# Fitting a minibinder to a helical repeat protein

The surface to be covered is a stretch of helices and short connecting loops on the pentacotripeptide-repeat region of a PRORP domain-containing protein from Selaginella moellendorffii. All structures and outcomes here are computed, with no experimental test behind them.

Target: MYGKCGNLQEARRLFDRGGARRSSGLWNTMISCYSQAGFVREALDLLHAMEQDGTIPTAVTYIAALSACSHMGLVELGTHHFTAMSESYGIAPAAEHYACMIDLLSRAGILESAEEFVERMPVAPDGIAWTALLGACKSHGGVDAAERVAERALQKGGQWASSYILLSNLQACS

Starting binder: GIIKKLIKKGYTLEEIMEAIIFLLLIGHFIEKYPEKDKKEKKYFKKAFEKLIKQLKKDPEKTFKKLRKLKKKYEEEKKQ

Backbone model:
Amino acid sequence: MYGKCGNLQEARRLFDRGGARRSSGLWNTMISCYSQAGFVREALDLLHAMEQDGTIPTAVTYIAALSACSHMGLVELGTHHFTAMSESYGIAPAAEHYACMIDLLSRAGILESAEEFVERMPVAPDGIAWTALLGACKSHGGVDAAERVAERALQKGGQWASSYILLSNLQACS
Amino acid sequence: GIIKKLIKKGYTLEEIMEAIIFLLLIGHFIEKYPEKDKKEKKYFKKAFEKLIKQLKKDPEKTFKKLRKLKKKYEEEKKQ
Repeated sequence: MYGKCGNLQEARRLFDRGGARRSSGLWNTMISCYSQAGFVREALDLLHAMEQDGTIPTAVTYIAALSACSHMGLVELGTHHFTAMSESYGIAPAAEHYACMIDLLSRAGILESAEEFVERMPVAPDGIAWTALLGACKSHGGVDAAERVAERALQKGGQWASSYILLSNLQACS
Repeated sequence: GIIKKLIKKGYTLEEIMEAIIFLLLIGHFIEKYPEKDKKEKKYFKKAFEKLIKQLKKDPEKTFKKLRKLKKKYEEEKKQ
């Protein structure tokens, strides 16, 4: 999962040396490392510190922040940051930001909002986004919601990783 | 739709959703299939589209087919 253990140590070392001239890249590296390691509060505290430092967050900054919120189920805080990226910093949300929100809302069972995010995505949702949303429909018991979401997913198809074994079995099915 | 028809046939929502999720997994793998193998990718895309059309036309038959495919996939993955 975190196969780059040296990334956190290296990022922390560079961060500590940076002082008042810390780049957005250095901040983003630290926030991402803490987010991936599961230190959600620390990652979000670093975002706050970045803003206090006068360093302007970037799209990469918000991927890390939203991912942290998604891992911990922080719906209100995640929604706040998603809104703030465009309204406070003029950063247009990309597919990655939408995917984080869809995953967050789906796991929280807030299906109507998750569907709205799927509808607004700038590119077609990938298989992970559809799987998260359909899994939420299964868990939260809405047959009508499951029907609606499945119809949309099947109409558009998915974008997923390739597998030779799976494709061979598809040939046998036809 | 498809889910309501299958529920009327006695299948659980869980069974239905697992099959649909697997179908979307297939579509994802096809989309990621290497572009330099365009002929194979096109063939797989057409087979996938046929499978979706069959699901809408005959949900129960296609659902059973998807469950068989999922079982075979899971058996091969263990290797």

Every mutation is in the 79-residue binder, and residues numbered above 100 belong to the target. Each mutant is built on, and compared with, the best design so far: the incumbent.

## Glutamate 14 to aspartate, phenylalanine 22 to leucine, isoleucine 26 to valine

Q: What comes of shortening these helix 2 side chains?

A: Predicted binding is essentially unchanged. Neither the start nor the mutant docks convincingly, so there are no contacts to compare.

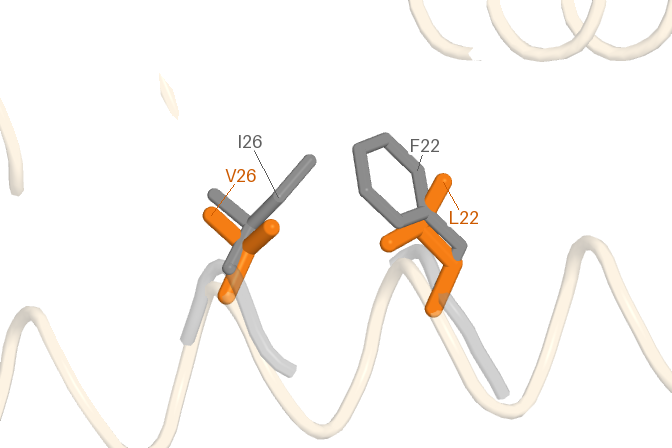
Phenylalanine 22 to leucine and isoleucine 26 to valine, old binder overlaid on the new pose, with old side chains gray, new ones orange and target residues (none close enough here) blue. These views use one predicted model apiece and draw its polar contacts as dashes; a bond that most other predictions lack is treated as absent in the text.

## Glutamate 18 to arginine, tyrosine 43 to asparagine

Q: How do these mutations in helices 2 and 3 fare?

A: The mutant scores below the incumbent. Its placement remains uncertain, so contacts cannot say why.

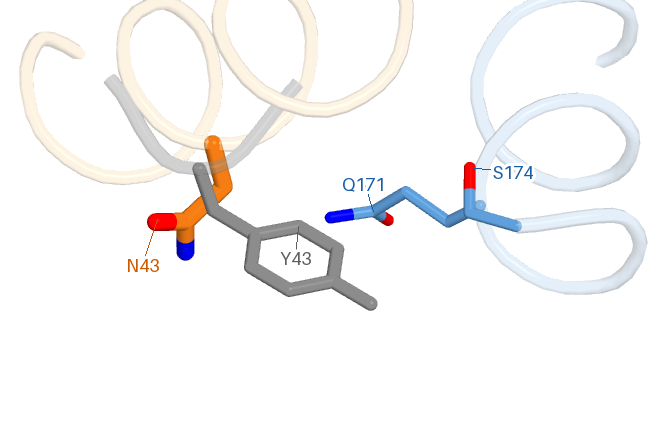
Tyrosine 43 to asparagine, with target Gln171 and Ser174.

## Lysine 45 to leucine

Q: What does removing this helix 3 charge do?

A: Predicted binding is far stronger, making this the incumbent. A well-defined pose appears, with Leu45 against Trp160, Ala161, Tyr164 and Ile165. That largely hydrophobic patch probably welcomes leucine, whereas burying lysine's charge would be costly.

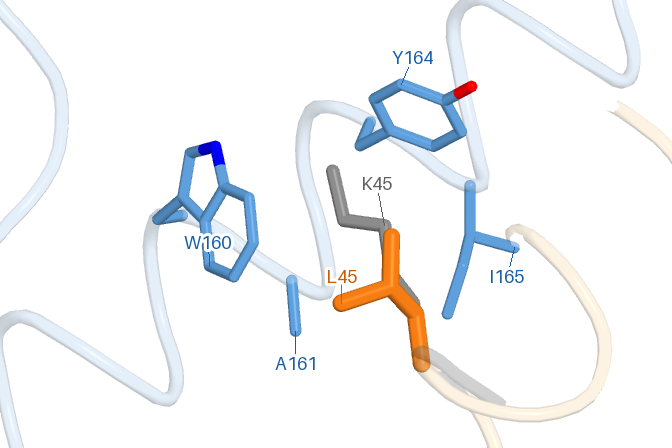
Lysine 45 to leucine, old binder overlaid on the new pose, with target Trp160, Ala161, Tyr164 and Ile165.

## Leucine 13 to isoleucine, glutamate 49 to lysine

Q: What follows an isomer swap in helix 2 and a charge reversal in helix 3?

A: The mutant is a much poorer predicted binder. Leu13 touched Val143 and Glu49 hydrogen-bonded to Ser162; now there is no reliable pose. Either mutation could be responsible.

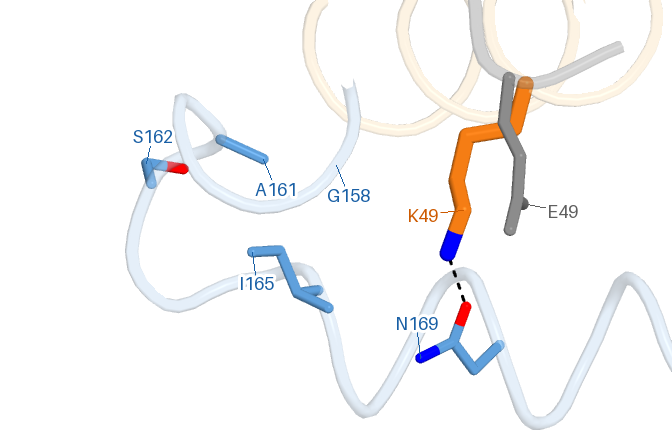
Glutamate 49 to lysine, with target Gly158, Ala161, Ser162 and Ile165.

## Methionine 17 to leucine, leucine 24 to phenylalanine, glutamate 31 to arginine

Q: How does this reworking of helix 2 compare?

A: It scores above the incumbent and replaces it. Position 17 keeps Ala146 and trades Leu134 for Cys137 and Lys138. Phe24 extends leucine's contact with Ala153 to Trp130 and Leu154. Arg31 stays against Trp160, adds Asp126, and hydrogen-bonds to the Ala124 and Pro125 backbone. Broader packing and a positive charge near Asp126 may both help, though neither is tested alone.

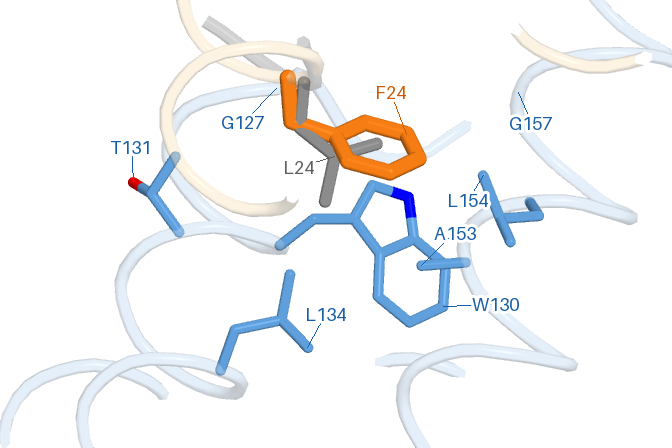
Leucine 24 to phenylalanine, with target residues including Trp130, Leu134, Ala153 and Leu154.

## Histidine 28 to glutamine, glutamate 49 to leucine

Q: What happens with this pair in helices 2 and 3?

A: The result is a better predicted binder, and both mutations carry forward. Gln28 preserves histidine's hydrogen bond to Asp126 and adds one to the Gly127 backbone. Leu49 gives up glutamate's bond to Ser162 but packs against Gly158, Ala161 and Ser162, small residues that plausibly leave room for it. Arg31 exchanges its backbone bonds for a salt bridge to Asp126. The credit cannot be divided.

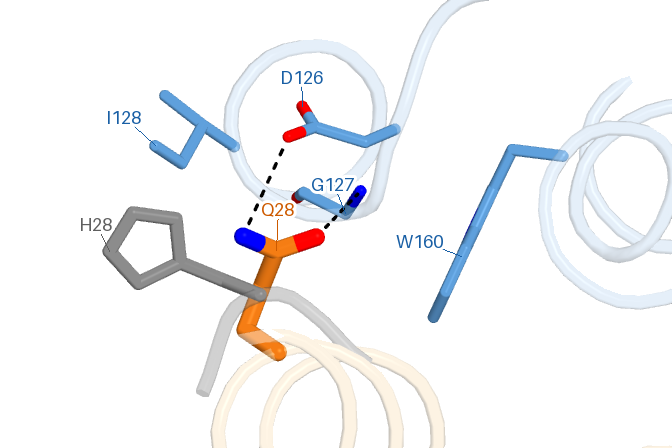
Histidine 28 to glutamine, with target Asp126, Gly127, Ile128 and Trp160.

## Isoleucine 3 to asparagine

Q: What does a polar side chain do here in helix 1?

A: Predicted binding is much weaker. Ile3 lay against Ala146, Glu147 and Ala150. Asparagine hydrogen-bonds to the Ala146 backbone but loses packing on both alanines, and helix 2 sheds contacts too. The new bond apparently cannot replace hydrophobic cover.

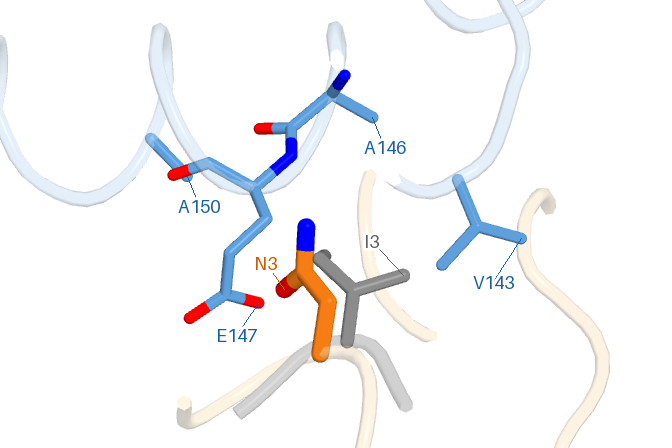
Isoleucine 3 to asparagine, with target Val143, Ala146, Glu147 and Ala150.

## Phenylalanine 24 to serine, lysine 41 to leucine

Q: How does the binder take these swaps in helices 2 and 3?

A: It scores far below the incumbent. Ser24 hydrogen-bonds to Thr131 but abandons the ring's packing on Leu134, Ala153, Leu154 and Gly157. Helix 3's position 41 touches Tyr164 either way, so the lost ring is the likelier cause.

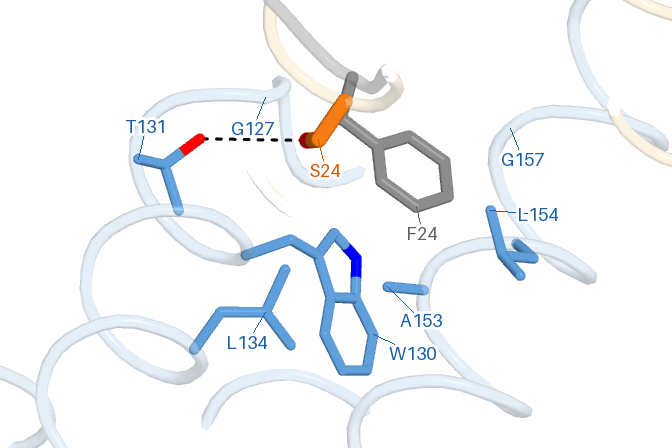
Phenylalanine 24 to serine, with target residues including Thr131, Leu134, Ala153 and Leu154.

## Phenylalanine 24 to leucine, arginine 31 to glutamate

Q: What if these helix 2 positions revert?

A: This mutant is a poorer predicted binder. Leu24 retains only Ala153 from the ring's partners. Glu31 still meets Trp160 but loses the salt bridge to Asp126, whose charge it now shares. Both losses may matter.

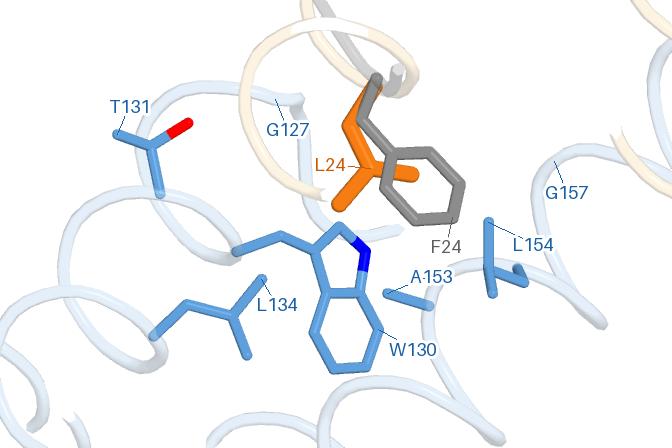
Phenylalanine 24 to leucine, with target residues including Leu134, Ala153, Leu154 and Gly157.

## Isoleucine 3 to valine, glutamate 35 to lysine, leucine 45 to glutamate

Q: What is their combined effect?

A: Predicted binding weakens. In helix 1, Val3 falls short of Ala150. Loop residue 35 loses its hydrogen bond to Tyr164, and helix 3's Glu45 only grazes Ala161 and Ser162. Charge probably suits leucine's hydrophobic patch poorly, though any of the three could contribute.

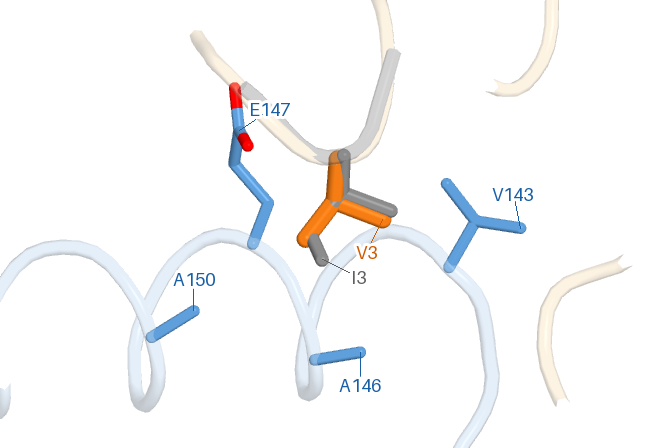
Isoleucine 3 to valine, with target Val143, Ala146, Glu147 and Ala150.

## Glutamate 14 to lysine, leucine 55 to phenylalanine

Q: How do a charge reversal in helix 2 and a ring in helix 3 fare?

A: The mutant scores level with the incumbent, which stays. Position 14 still touches Lys138, and position 55 still touches Leu154.

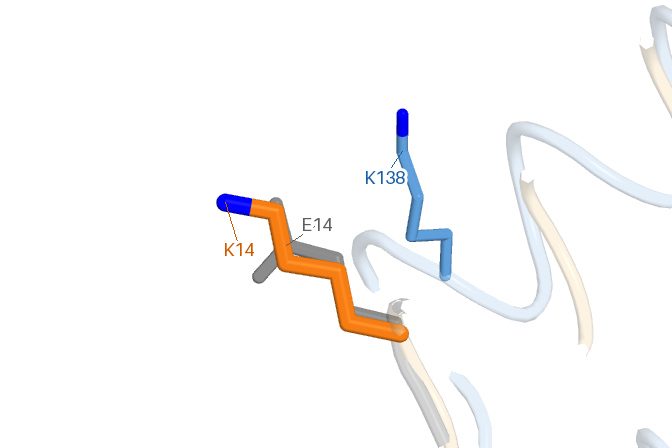
Glutamate 14 to lysine, with target Lys138.

## Arginine 31 to lysine

Q: Does it matter which positive residue sits here in helix 2?

A: Predicted binding is about the same, so arginine remains. Lysine keeps the Asp126 salt bridge and the Trp160 contact, suggesting that either long, positive side chain serves.

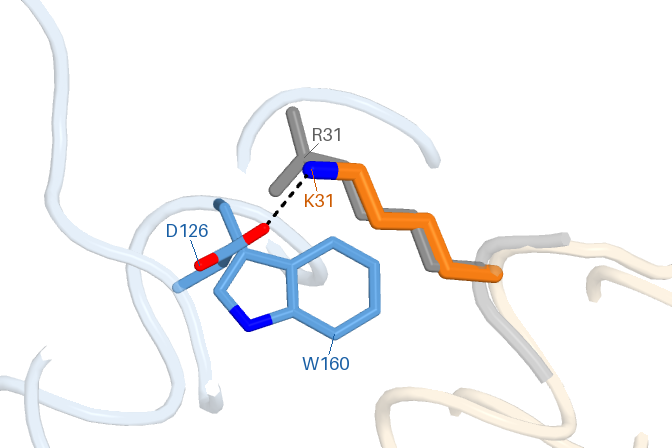
Arginine 31 to lysine, with target Asp126 and Trp160.

## Glutamate 14 to glutamine

Q: What does neutralizing this helix 2 residue do?

A: The mutant scores alongside the incumbent and is not kept. Glutamine still rests on Lys138 and adds a hydrogen bond to its backbone, without evident benefit. Position 14 appears tolerant.

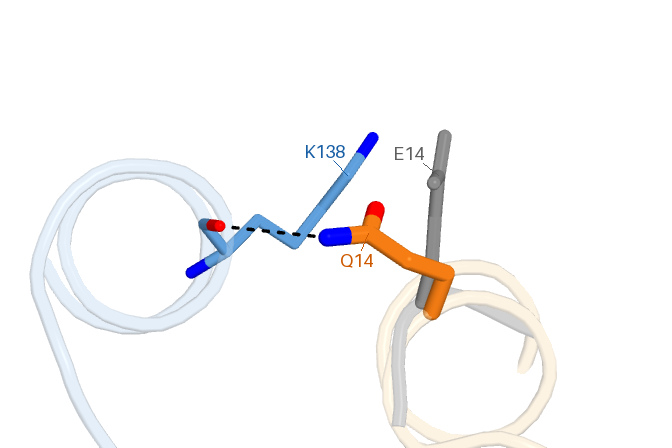
Glutamate 14 to glutamine, with target Lys138.

## Glutamate 18 to valine

Q: And a mutation one helical turn along?

A: Predicted binding is far weaker. Glu18 formed a salt bridge with Lys138, while valine makes no lasting target contact. Ile3, Ile20 and Phe24 also lose some packing, so the bridge may help seat the binder.

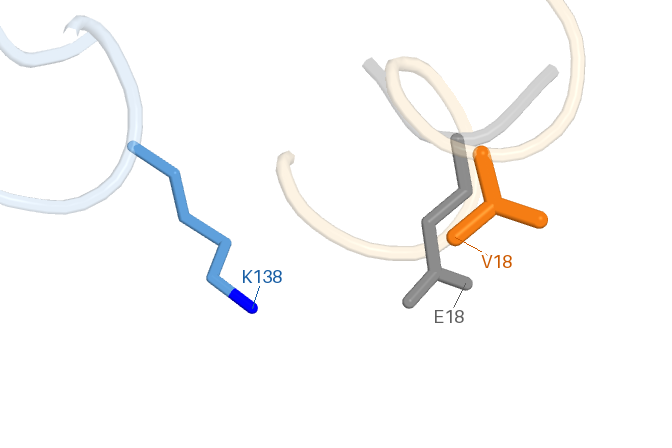
Glutamate 18 to valine, with target Lys138.

## Glycine 1 to serine

Q: What does a side chain at the binder's N-terminus change?

A: Predicted binding hardly moves, and glycine stays. Ser1 merely brushes Glu147, and backbone hydrogen bonds to it from positions 1, 2 and 4 disappear. The contacts do not explain why this costs so little.

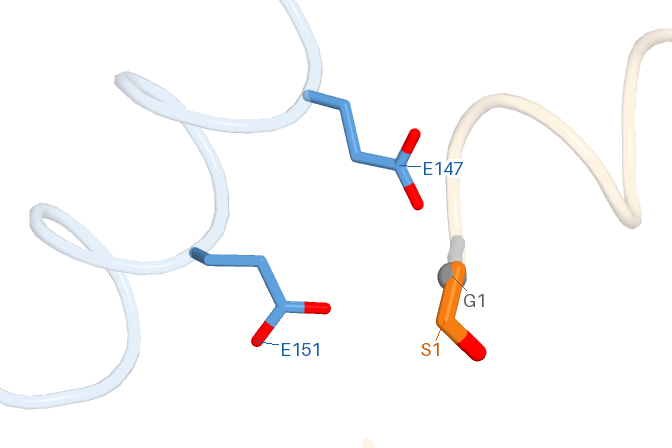
Glycine 1 to serine, with target Glu147 and Glu151.

## Isoleucine 3 to valine, phenylalanine 24 to leucine, lysine 42 to glutamate

Q: How does one mutation in each helix play out?

A: The mutant scores below the incumbent. Val3 misses Ala150, and Leu24 misses Leu134 and Gly157. Glu42 hydrogen-bonds to Ser168, giving up lysine's Asn169 bond and Tyr164 packing. Gln28 and Arg31 lose their bonds to Asp126. No single cause can be picked out.

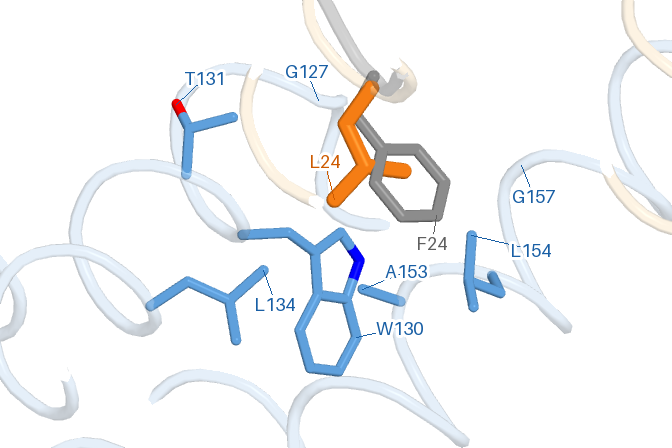
Phenylalanine 24 to leucine, with target residues including Leu134, Ala153, Leu154 and Gly157.

## Leucine 45 to tyrosine

Q: What does an aromatic ring do at this helix 3 position?

A: It makes a poorer predicted binder. Tyrosine touches the same Trp160, Ala161, Tyr164 and Ile165, so local contacts explain little. Gln28 loses its hydrogen bond to Asp126, perhaps because the extra bulk shifts the binder.

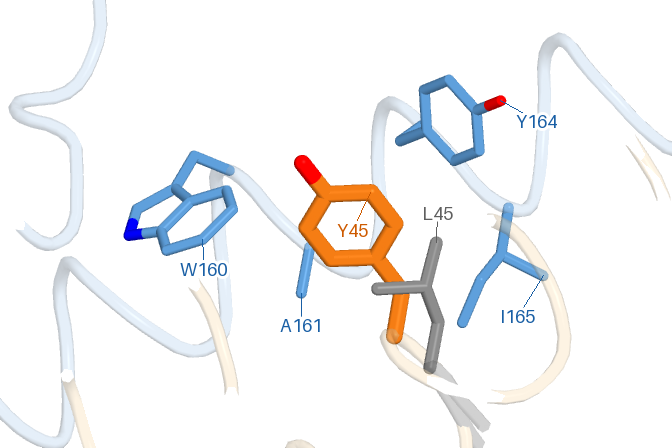
Leucine 45 to tyrosine, with target Trp160, Ala161, Tyr164 and Ile165.

## Lysine 4 to arginine, leucine 17 to tyrosine

Q: What comes of larger side chains in helices 1 and 2?

A: The mutant scores far below the incumbent. Arg4 preserves lysine's contacts, including the Asp144 salt bridge. Tyr17 trades Cys137 for Leu134, and Lys138's salt bridge moves from Glu18 to Glu14. Crowding by tyrosine is a plausible but unproven cause.

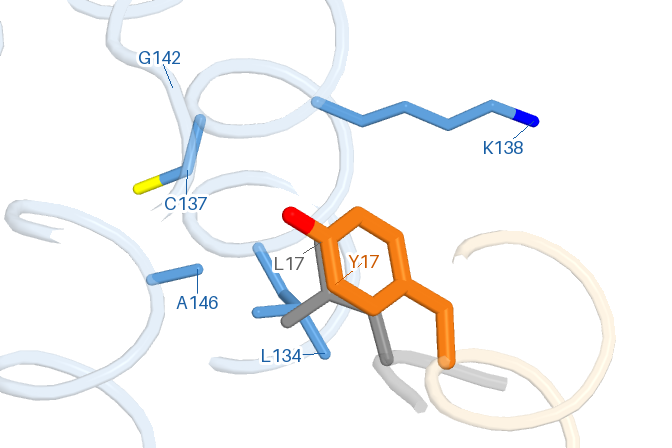
Leucine 17 to tyrosine, with target Leu134, Cys137, Lys138, Gly142 and Ala146.

## The final design

The overall best is the sixth mutant, carrying Leu17, Phe24, Gln28, Arg31, Leu45 and Leu49. It is a far better predicted binder than the start, with a confidently modelled interface.

Final binder: GIIKKLIKKGYTLEEILEAIIFLFLIGQFIRKYPEKDKKEKKYFLKAFLKLIKQLKKDPEKTFKKLRKLKKKYEEEKKQ

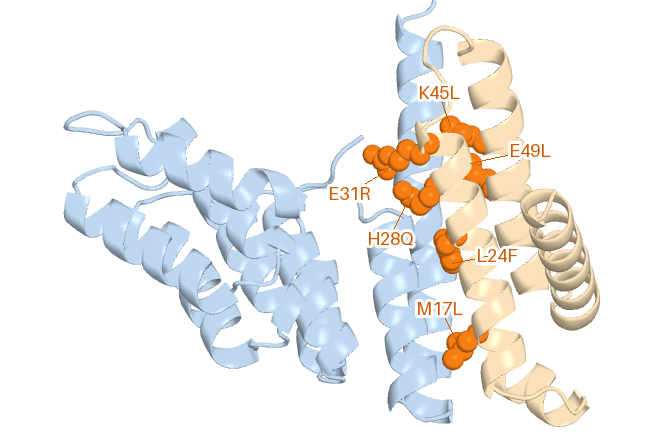
The final complex, target pale blue and binder pale orange, with side chains that differ from the start as orange spheres.

## What this target wants

The predictions favor hydrophobic contacts from all three binder helices: isoleucine 3 on Ala146 and Ala150, phenylalanine 24 among Leu134, Ala153 and Leu154, and leucine 45 on the Trp160 and Tyr164 patch. Leucines at 17 and 49 extend this packing, though their individual contributions are untested.

Among polar contacts, the models favor glutamate 18 paired with Lys138, and arginine or lysine 31 with Asp126, supported by glutamine 28. Positions 1, 14 and 55 tolerate the substitutions tried.

They argue against asparagine at 3, valine at 18, and charge or tyrosine at 45. With less certainty, because other mutations came along, they also disfavor shrinking position 24, enlarging 17 to tyrosine, or making 31 acidic.